# Minibinder mutants against a Corynebacterium SseB domain protein

The target is the SseB protein N-terminal domain-containing protein from Corynebacterium.

Target sequence: MSFFDRFRKPGEPELLTLPTVLAEVDAQHLDVYLAETLVIINIDENTASTLLNAAQNLTATRFTGNSGRPLTVVPINDPTSRPTLHPDHGWLLPLSPPVVAEIVEYGLGKGEKELESINIAFIVDAL

Starting binder sequence: SNSEELKAFARKLLKDLKEGKRDPKERIREAVGYYEEGEDEIVKIQKEDQKKLIEFLERYLAQ

Predicted complex (target, then binder):
Amino acid sequence: MSFFDRFRKPGEPELLTLPTVLAEVDAQHLDVYLAETLVIINIDENTASTLLNAAQNLTATRFTGNSGRPLTVVPINDPTSRPTLHPDHGWLLPLSPPVVAEIVEYGLGKGEKELESINIAFIVDAL
Amino acid sequence: SNSEELKAFARKLLKDLKEGKRDPKERIREAVGYYEEGEDEIVKIQKEDQKKLIEFLERYLAQ
Repeated sequence: MSFFDRFRKPGEPELLTLPTVLAEVDAQHLDVYLAETLVIINIDENTASTLLNAAQNLTATRFTGNSGRPLTVVPINDPTSRPTLHPDHGWLLPLSPPVVAEIVEYGLGKGEKELESINIAFIVDAL
Repeated sequence: SNSEELKAFARKLLKDLKEGKRDPKERIREAVGYYEEGEDEIVKIQKEDQKKLIEFLERYLAQ
């Protein structure tokens, strides 16, 4: 476990950047909410399956729904990374090793999962 | 279960949002990174999204 978060000054998370090379995916349903200190990602089962594949393959992928801001998953080695909200590019979600491990273990099936390694919860709607 | 814990969180948040009891600047800084312009723009985005968040929480809790 890195002590990096324990020694960093509070209130200034490191920012994710938008990768220059990324896959593009149209999502049947995608909404991302900042619920207090929890980022809630609400997606349909098909979009969840594609996101799982992106996490397994460490493929930078931008998901775009019918409305709202897009969500881009970004492979990154720093396990202390937090979600970033970019005014033009929307949400950037870190796929660090512990985050990927939790996503793969959960499998992103229908239902809810609040991750332990990062302040994110997935809510996957039934089709 | 995780579902019950998340629903309890959602109920408390929904009540607080309807009562107007939140300061989004402080919570944004604790939760997410954001680009410059920086806090004011993110606070604006959060306020614009508040109705959608309330509607989502209501739908989620109704299930």

All structures and binding effects here are computed rather than measured, and may be mistaken.

## The binder's central loop and first helix

Against the starting binder, which is the first parent, the Y35→P mutant wins on predicted affinity. In the binder's central loop, Y35 lies against target L15, T84, H86 and P87 and hydrogen-bonds to the target L16 backbone. Proline keeps only H86 and P87, while binder E41 also settles against P87. Proline's ring may steady the loop, but the contacts alone do not explain the gain. This mutant becomes the parent.

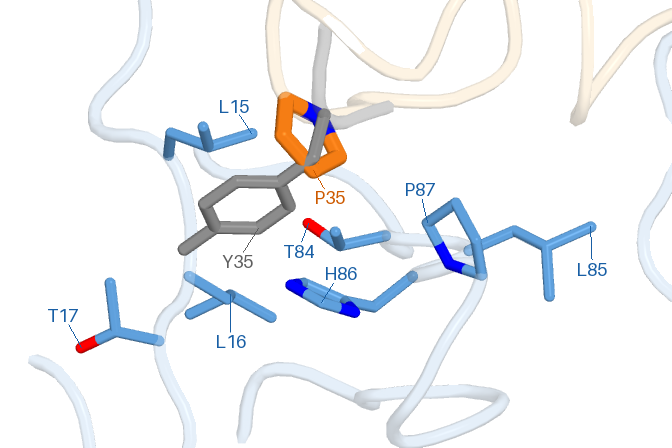
Y35→P near target L15, L16, T84, H86 and P87, with the old side chain gray, the new one orange and target residues blue. Each close-up shows one of several predicted models, with close polar atoms joined by dashes; the description keeps to bonds found in a majority of the models.

After L13→H + D23→K, the modelled interface is plausibly as stable as before. On the first helix, histidine retains leucine's contact with target A35 and adds a hydrogen bond to the target E36 backbone. At binder loop position 23, lysine turns a like-charge encounter with E36 into a salt bridge. Both look favorable, yet they bring no net gain, and the parent stays.

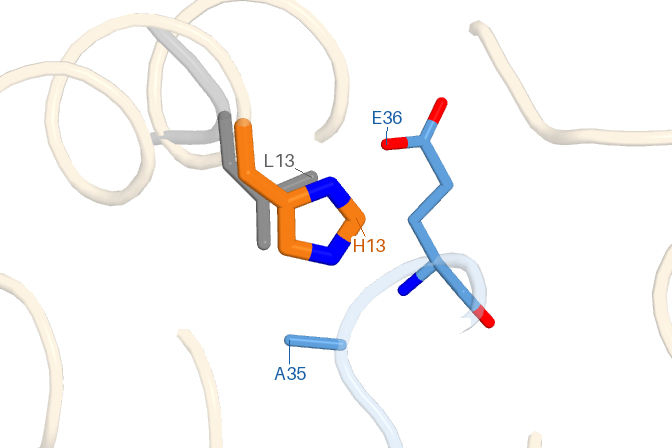
L13→H beside target A35 and E36.

N2→Y + D16→N is predicted to render the binder less potent at binding the target. Binder N2 touches target K113 and E114 and hydrogen-bonds to the E114 backbone, whereas tyrosine keeps only K113. D16→N removes a negative charge near target E36, which seems harmless, so the lost hydrogen bond is the likelier cause. Neither mutation is tested alone or kept.

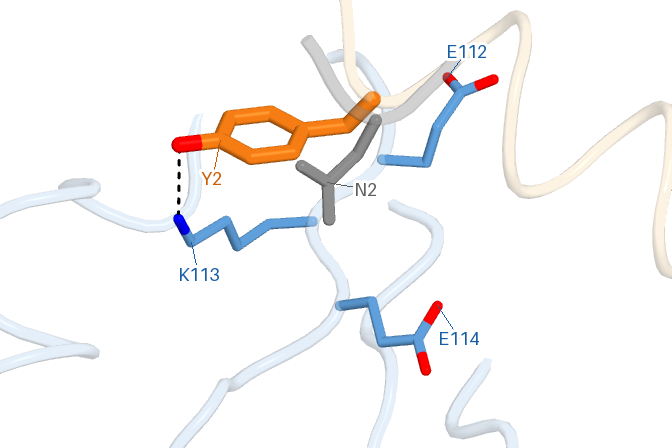
N2→Y with target E112, K113 and E114.

Computed binding by the N2→L + Y34→R mutant trails far behind the parent's. Leucine also gives up target E114. In the central loop, Y34 only grazes the target, while arginine rests on target L15. Hydrogen bonds disappear near both mutations: binder S3 releases target E112, and the binder G33 backbone releases target L85. Either site could be responsible, and the pair is dropped.

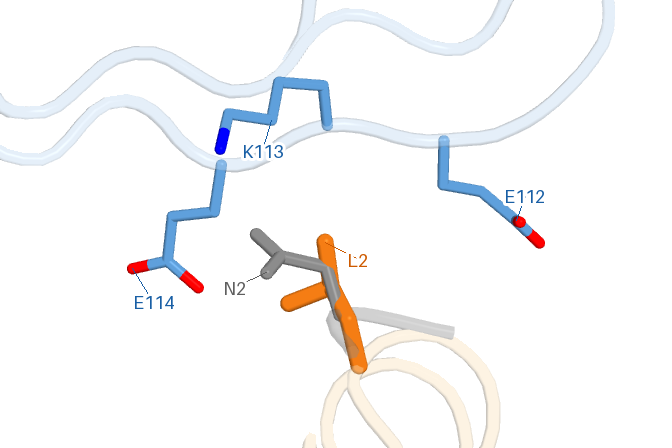
N2→L alongside target E112, K113 and E114.

## The binder's loops and third helix

The G38→R + K52→H mutant, built from the parent, is predicted to be the stronger binder. Loop residue G38 hardly reaches target P87, but arginine lies against it and forms a salt bridge with target D88. Binder position 52 stays marginal to target Y33. Elsewhere, binder R22 pairs with target E36 and binder V32 meets target P83. The D88 charge pair is a plausible explanation, though it is not isolated. Both mutations enter the parent.

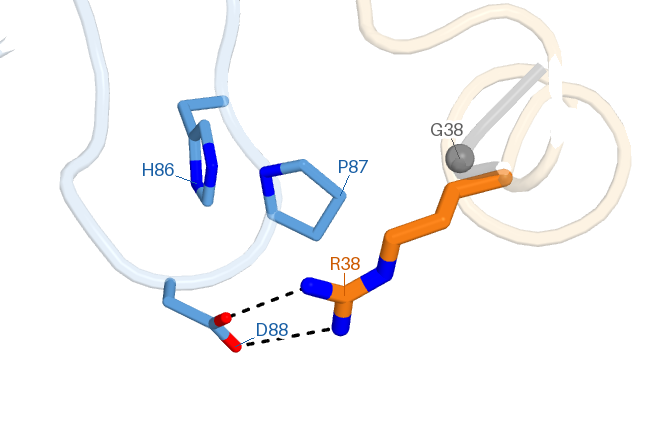
G38→R near target H86, P87 and D88.

Summary for R22→E + I45→V: a neutral change in predicted binding. Glutamate replaces the salt bridge to target E36 with a like charge, and the shorter valine on the third helix largely withdraws from target R69. These losses suggest that neither interaction carries much weight. The parent is unchanged.

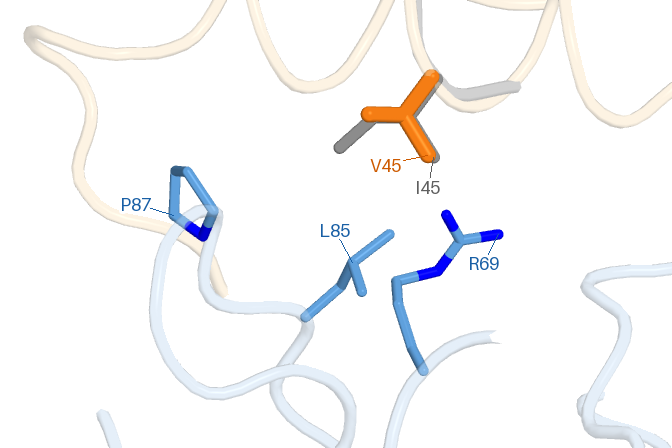
I45→V with target R69, L85 and P87.

## The target's strands around Y33 and I123

Against the parent, the K7→R + F56→H mutant loses on predicted affinity. Binder F56 sits among target Y33, I40, N42 and I123. The smaller, more polar histidine leaves this patch for target L127, and binder position 7 loses its faint contact with target E112. The binder also shifts, its F9 moving from target A35 toward E112 and I123. Loss of a hydrophobic anchor may explain this, although K7→R could contribute. Neither is kept.

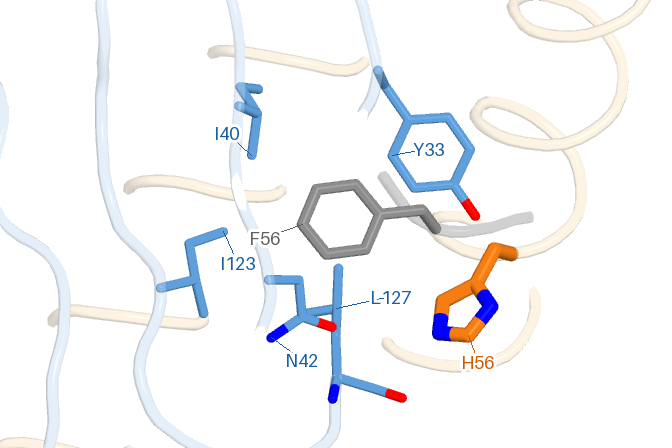
F56→H with target Y33, I40, N42, I123 and L127.

The modelled interface after L53→W is plausibly much less stable. On the third helix, L53 fits against target Y33 and A35. Tryptophan touches these and target L34 too, but binder D16 now approaches the like-charged target E36, and binder R22 loses its salt bridge there. The bulky ring probably disturbs a close fit, so leucine stays.

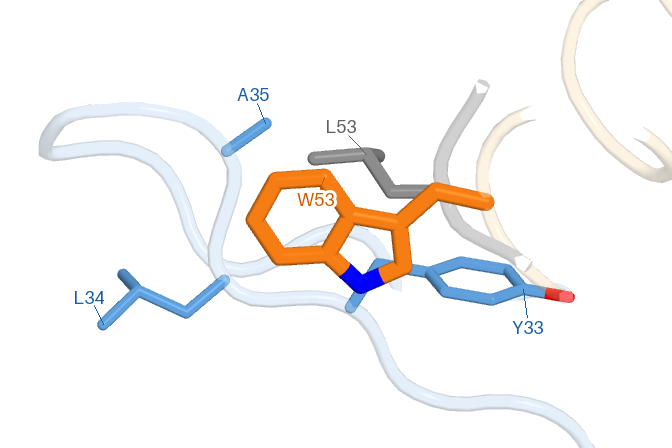
L53→W beside target Y33, L34 and A35.

Y60→N + Q63→N is expected to make the binder less potent at binding the target. Binder Y60 covers target E112 and I123 and hydrogen-bonds to E112, while Q63 only brushes target D125. Neither asparagine holds a lasting contact, and binder L6 loses I123 as well. The missing tyrosine, with its broad ring and polar tip, is the likelier cause. The parent stays.

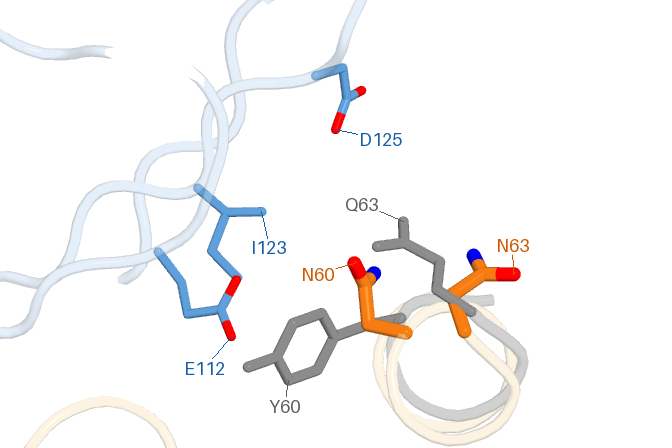
Y60→N + Q63→N with target E112, I123 and D125.

## Around target A35 and E36

Predicted binding by the L13→E + R27→N mutant surpasses the parent's. Binder E13 keeps target A35 and hydrogen-bonds to the target E36 backbone, despite their like charges. On the second helix, N27 still touches E36 but gives up arginine's salt bridge to it and contact with target T37. The contacts do not readily explain the gain, especially as histidine at position 13 makes a similar hydrogen bond in a neutral mutant. Both mutations are carried forward, with neither credited alone.

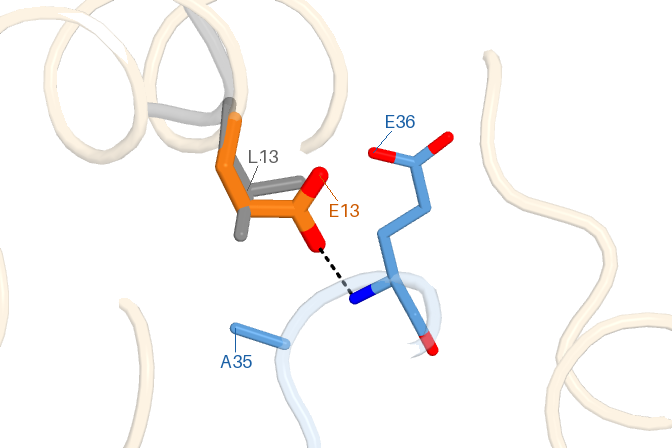
L13→E next to target A35 and E36.

Built from this new parent, the L53→Y mutant is the weaker binder in the prediction. Tyrosine meets target Y33 and A35 just as leucine does, but the first helix loosens: binder L6 leaves target I123, and binder F9 and E13 no longer rest against target E36. As with tryptophan, an aromatic ring may be too large here. Leucine is retained.

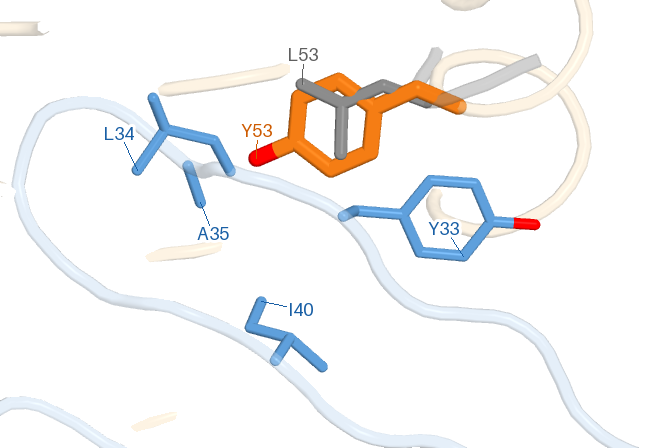
L53→Y among target Y33, L34, A35 and I40.

## The binder's central loop and C-terminal end

Summary for P35→Y + E41→I: a neutral change in computed affinity. The restored tyrosine regains its hydrogen bond to the target L16 backbone but leaves target P87, and isoleucine at binder position 41 mostly loses P87 too. Proline's earlier advantage may depend on the surrounding sequence, or E41→I may offset its removal. The parent keeps P35 and E41.

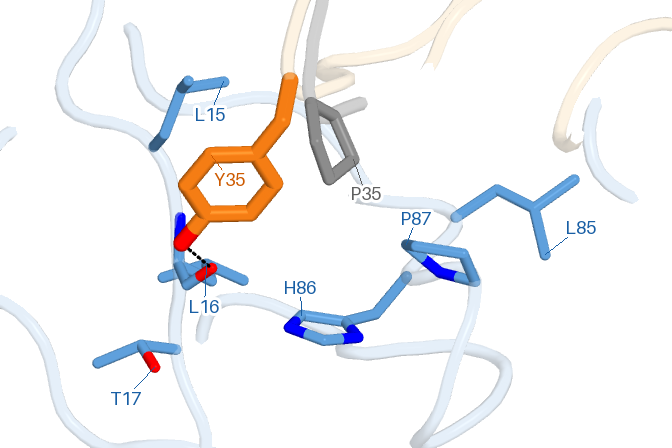
P35→Y near target L15, L16, H86 and P87.

Against the parent, the R59→W mutant ties on predicted affinity. Near the end of the third helix, R59 only skims target N42 and D125, and tryptophan skims D125 alone. The position seems too peripheral for a large ring to bury useful surface, and the mutation is not adopted.

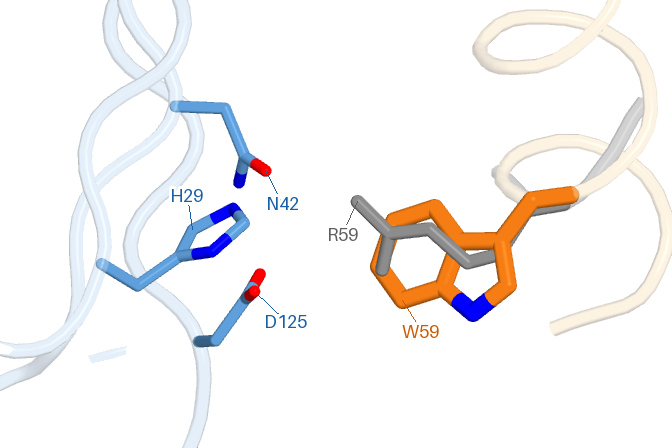
R59→W with target H29, N42 and D125.

## The target's loops and adjoining strands

After F9→H + I28→Y, the predicted interface is plausibly far less stable. Binder F9 lies across target A35, E36 and L38, whereas histidine keeps L38 and hydrogen-bonds to the A35 backbone. Binder position 28 remains at the fringe of target L34, but L34 loses its contact with binder V32 and its hydrogen bond from binder Q46. Reduced hydrophobic cover at position 9 or extra bulk at 28 could be to blame. Both mutations are discarded.

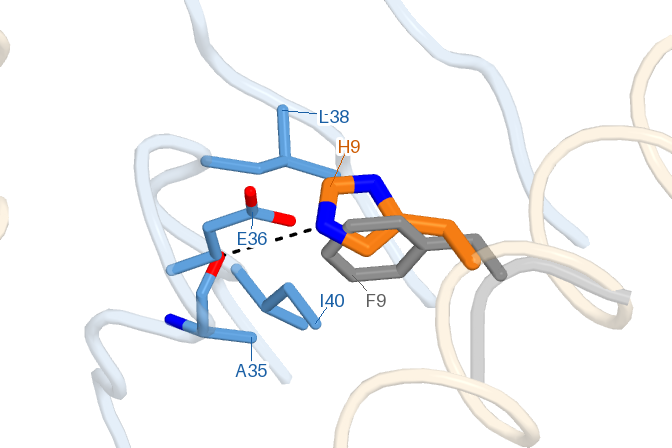
F9→H among target A35, E36, L38 and I40.

G33→V leaves the binder neither more nor less potent in predicted binding. Binder G33 pairs backbone to backbone with target P83 and L85. Valine preserves those hydrogen bonds and adds contact with target P13, L15 and T84. The backbone pairing appears to matter more than the added surface, and the parent keeps glycine.

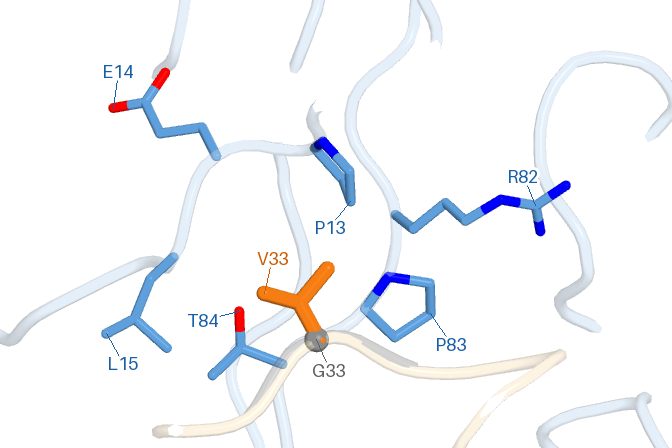
G33→V near target P13, L15, P83 and T84.

Modelled binding by the R22→H + E41→I mutant resembles the parent's. Histidine still touches target E36 but lacks arginine's salt bridge, and isoleucine again draws away from target P87. This agrees with earlier signs that both binder positions tolerate change. Neither mutation is carried forward.

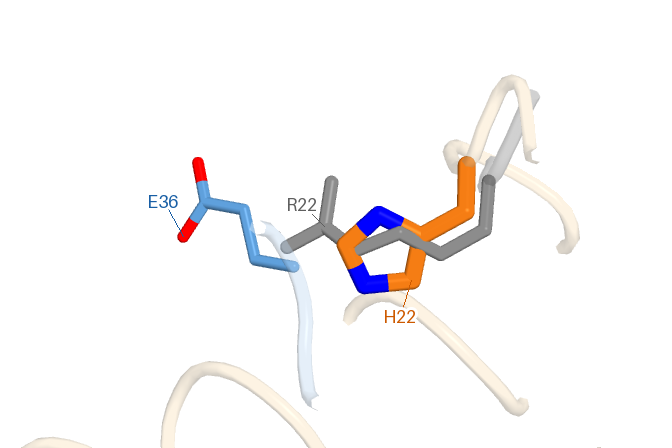
R22→H beside target E36.

The F56→I mutant, made from the same parent, is expected to be the weaker binder. Isoleucine touches target D31 and Y33 but abandons target I40, N42 and I123, and binder R22 loses its salt bridge to target E36. Hydrophobicity alone seems insufficient. Together with the histidine mutant, this suggests that the patch suits a large, flat, nonpolar ring. F56 stays.

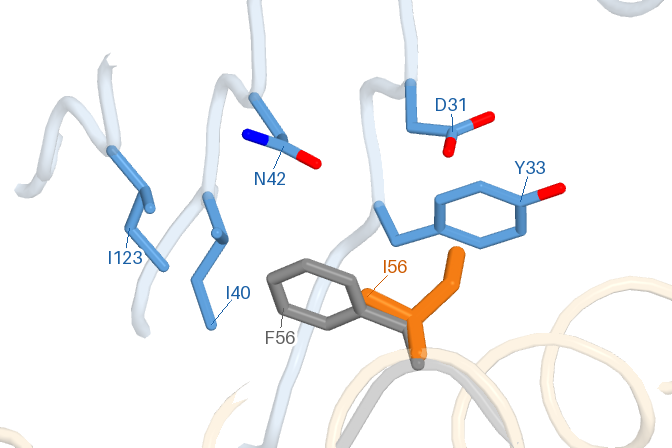
F56→I with target D31, Y33, I40, N42 and I123.

## The whole interface

The best design of the series carries L13→E + R27→N + Y35→P + G38→R + K52→H. It is predicted to bind far better than the starting binder, and its interface is modelled with confidence.

Final binder sequence: SNSEELKAFARKELKDLKEGKRDPKENIREAVGYPEEREDEIVKIQKEDQKHLIEFLERYLAQ

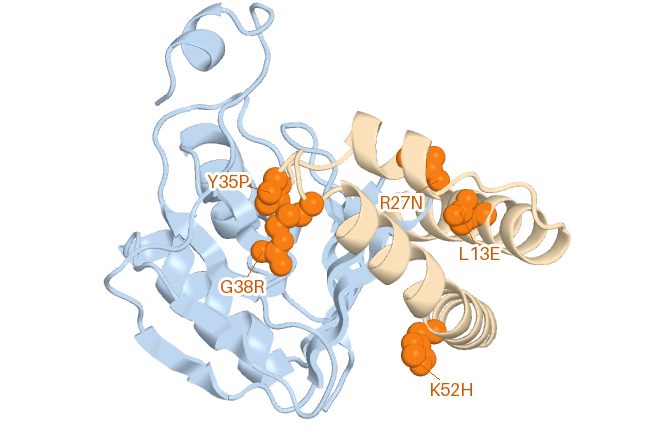
The final complex, with the target pale blue, the binder pale orange and side chains that differ from the start as orange spheres.

The predictions favor a closely fitted hydrophobic face against the target's strands. That means leucine at binder position 53 on target Y33 and A35, and phenylalanine at 56 across target Y33, I40, N42 and I123. Paired mutations suggest, less directly, phenylalanine at binder position 9 over target A35 and L38, tyrosine at 60 against target E112 and I123, and asparagine at 2 for the target E114 backbone.

In the binder's central loop, they favor backbone pairing from position 33 to target P83 and L85, with either glycine or valine. Proline at binder position 35 suits target H86 and P87, though its advantage may depend on context. Arginine at 38 facing target D88, and glutamate at 13 with asparagine at 27 beside target E36, are supported only as parts of paired mutations. Binder positions 22, 41, 45 and 59 appear permissive.

The changes to avoid, by these predictions, are bulky aromatics at binder position 53, smaller side chains at 56, and probably small polar replacements at 9 and 60 or loss of the hydrogen bond at 2. Extra contacts or salt bridges do not reliably raise predicted affinity, so preserving the fit of the hydrophobic face comes first.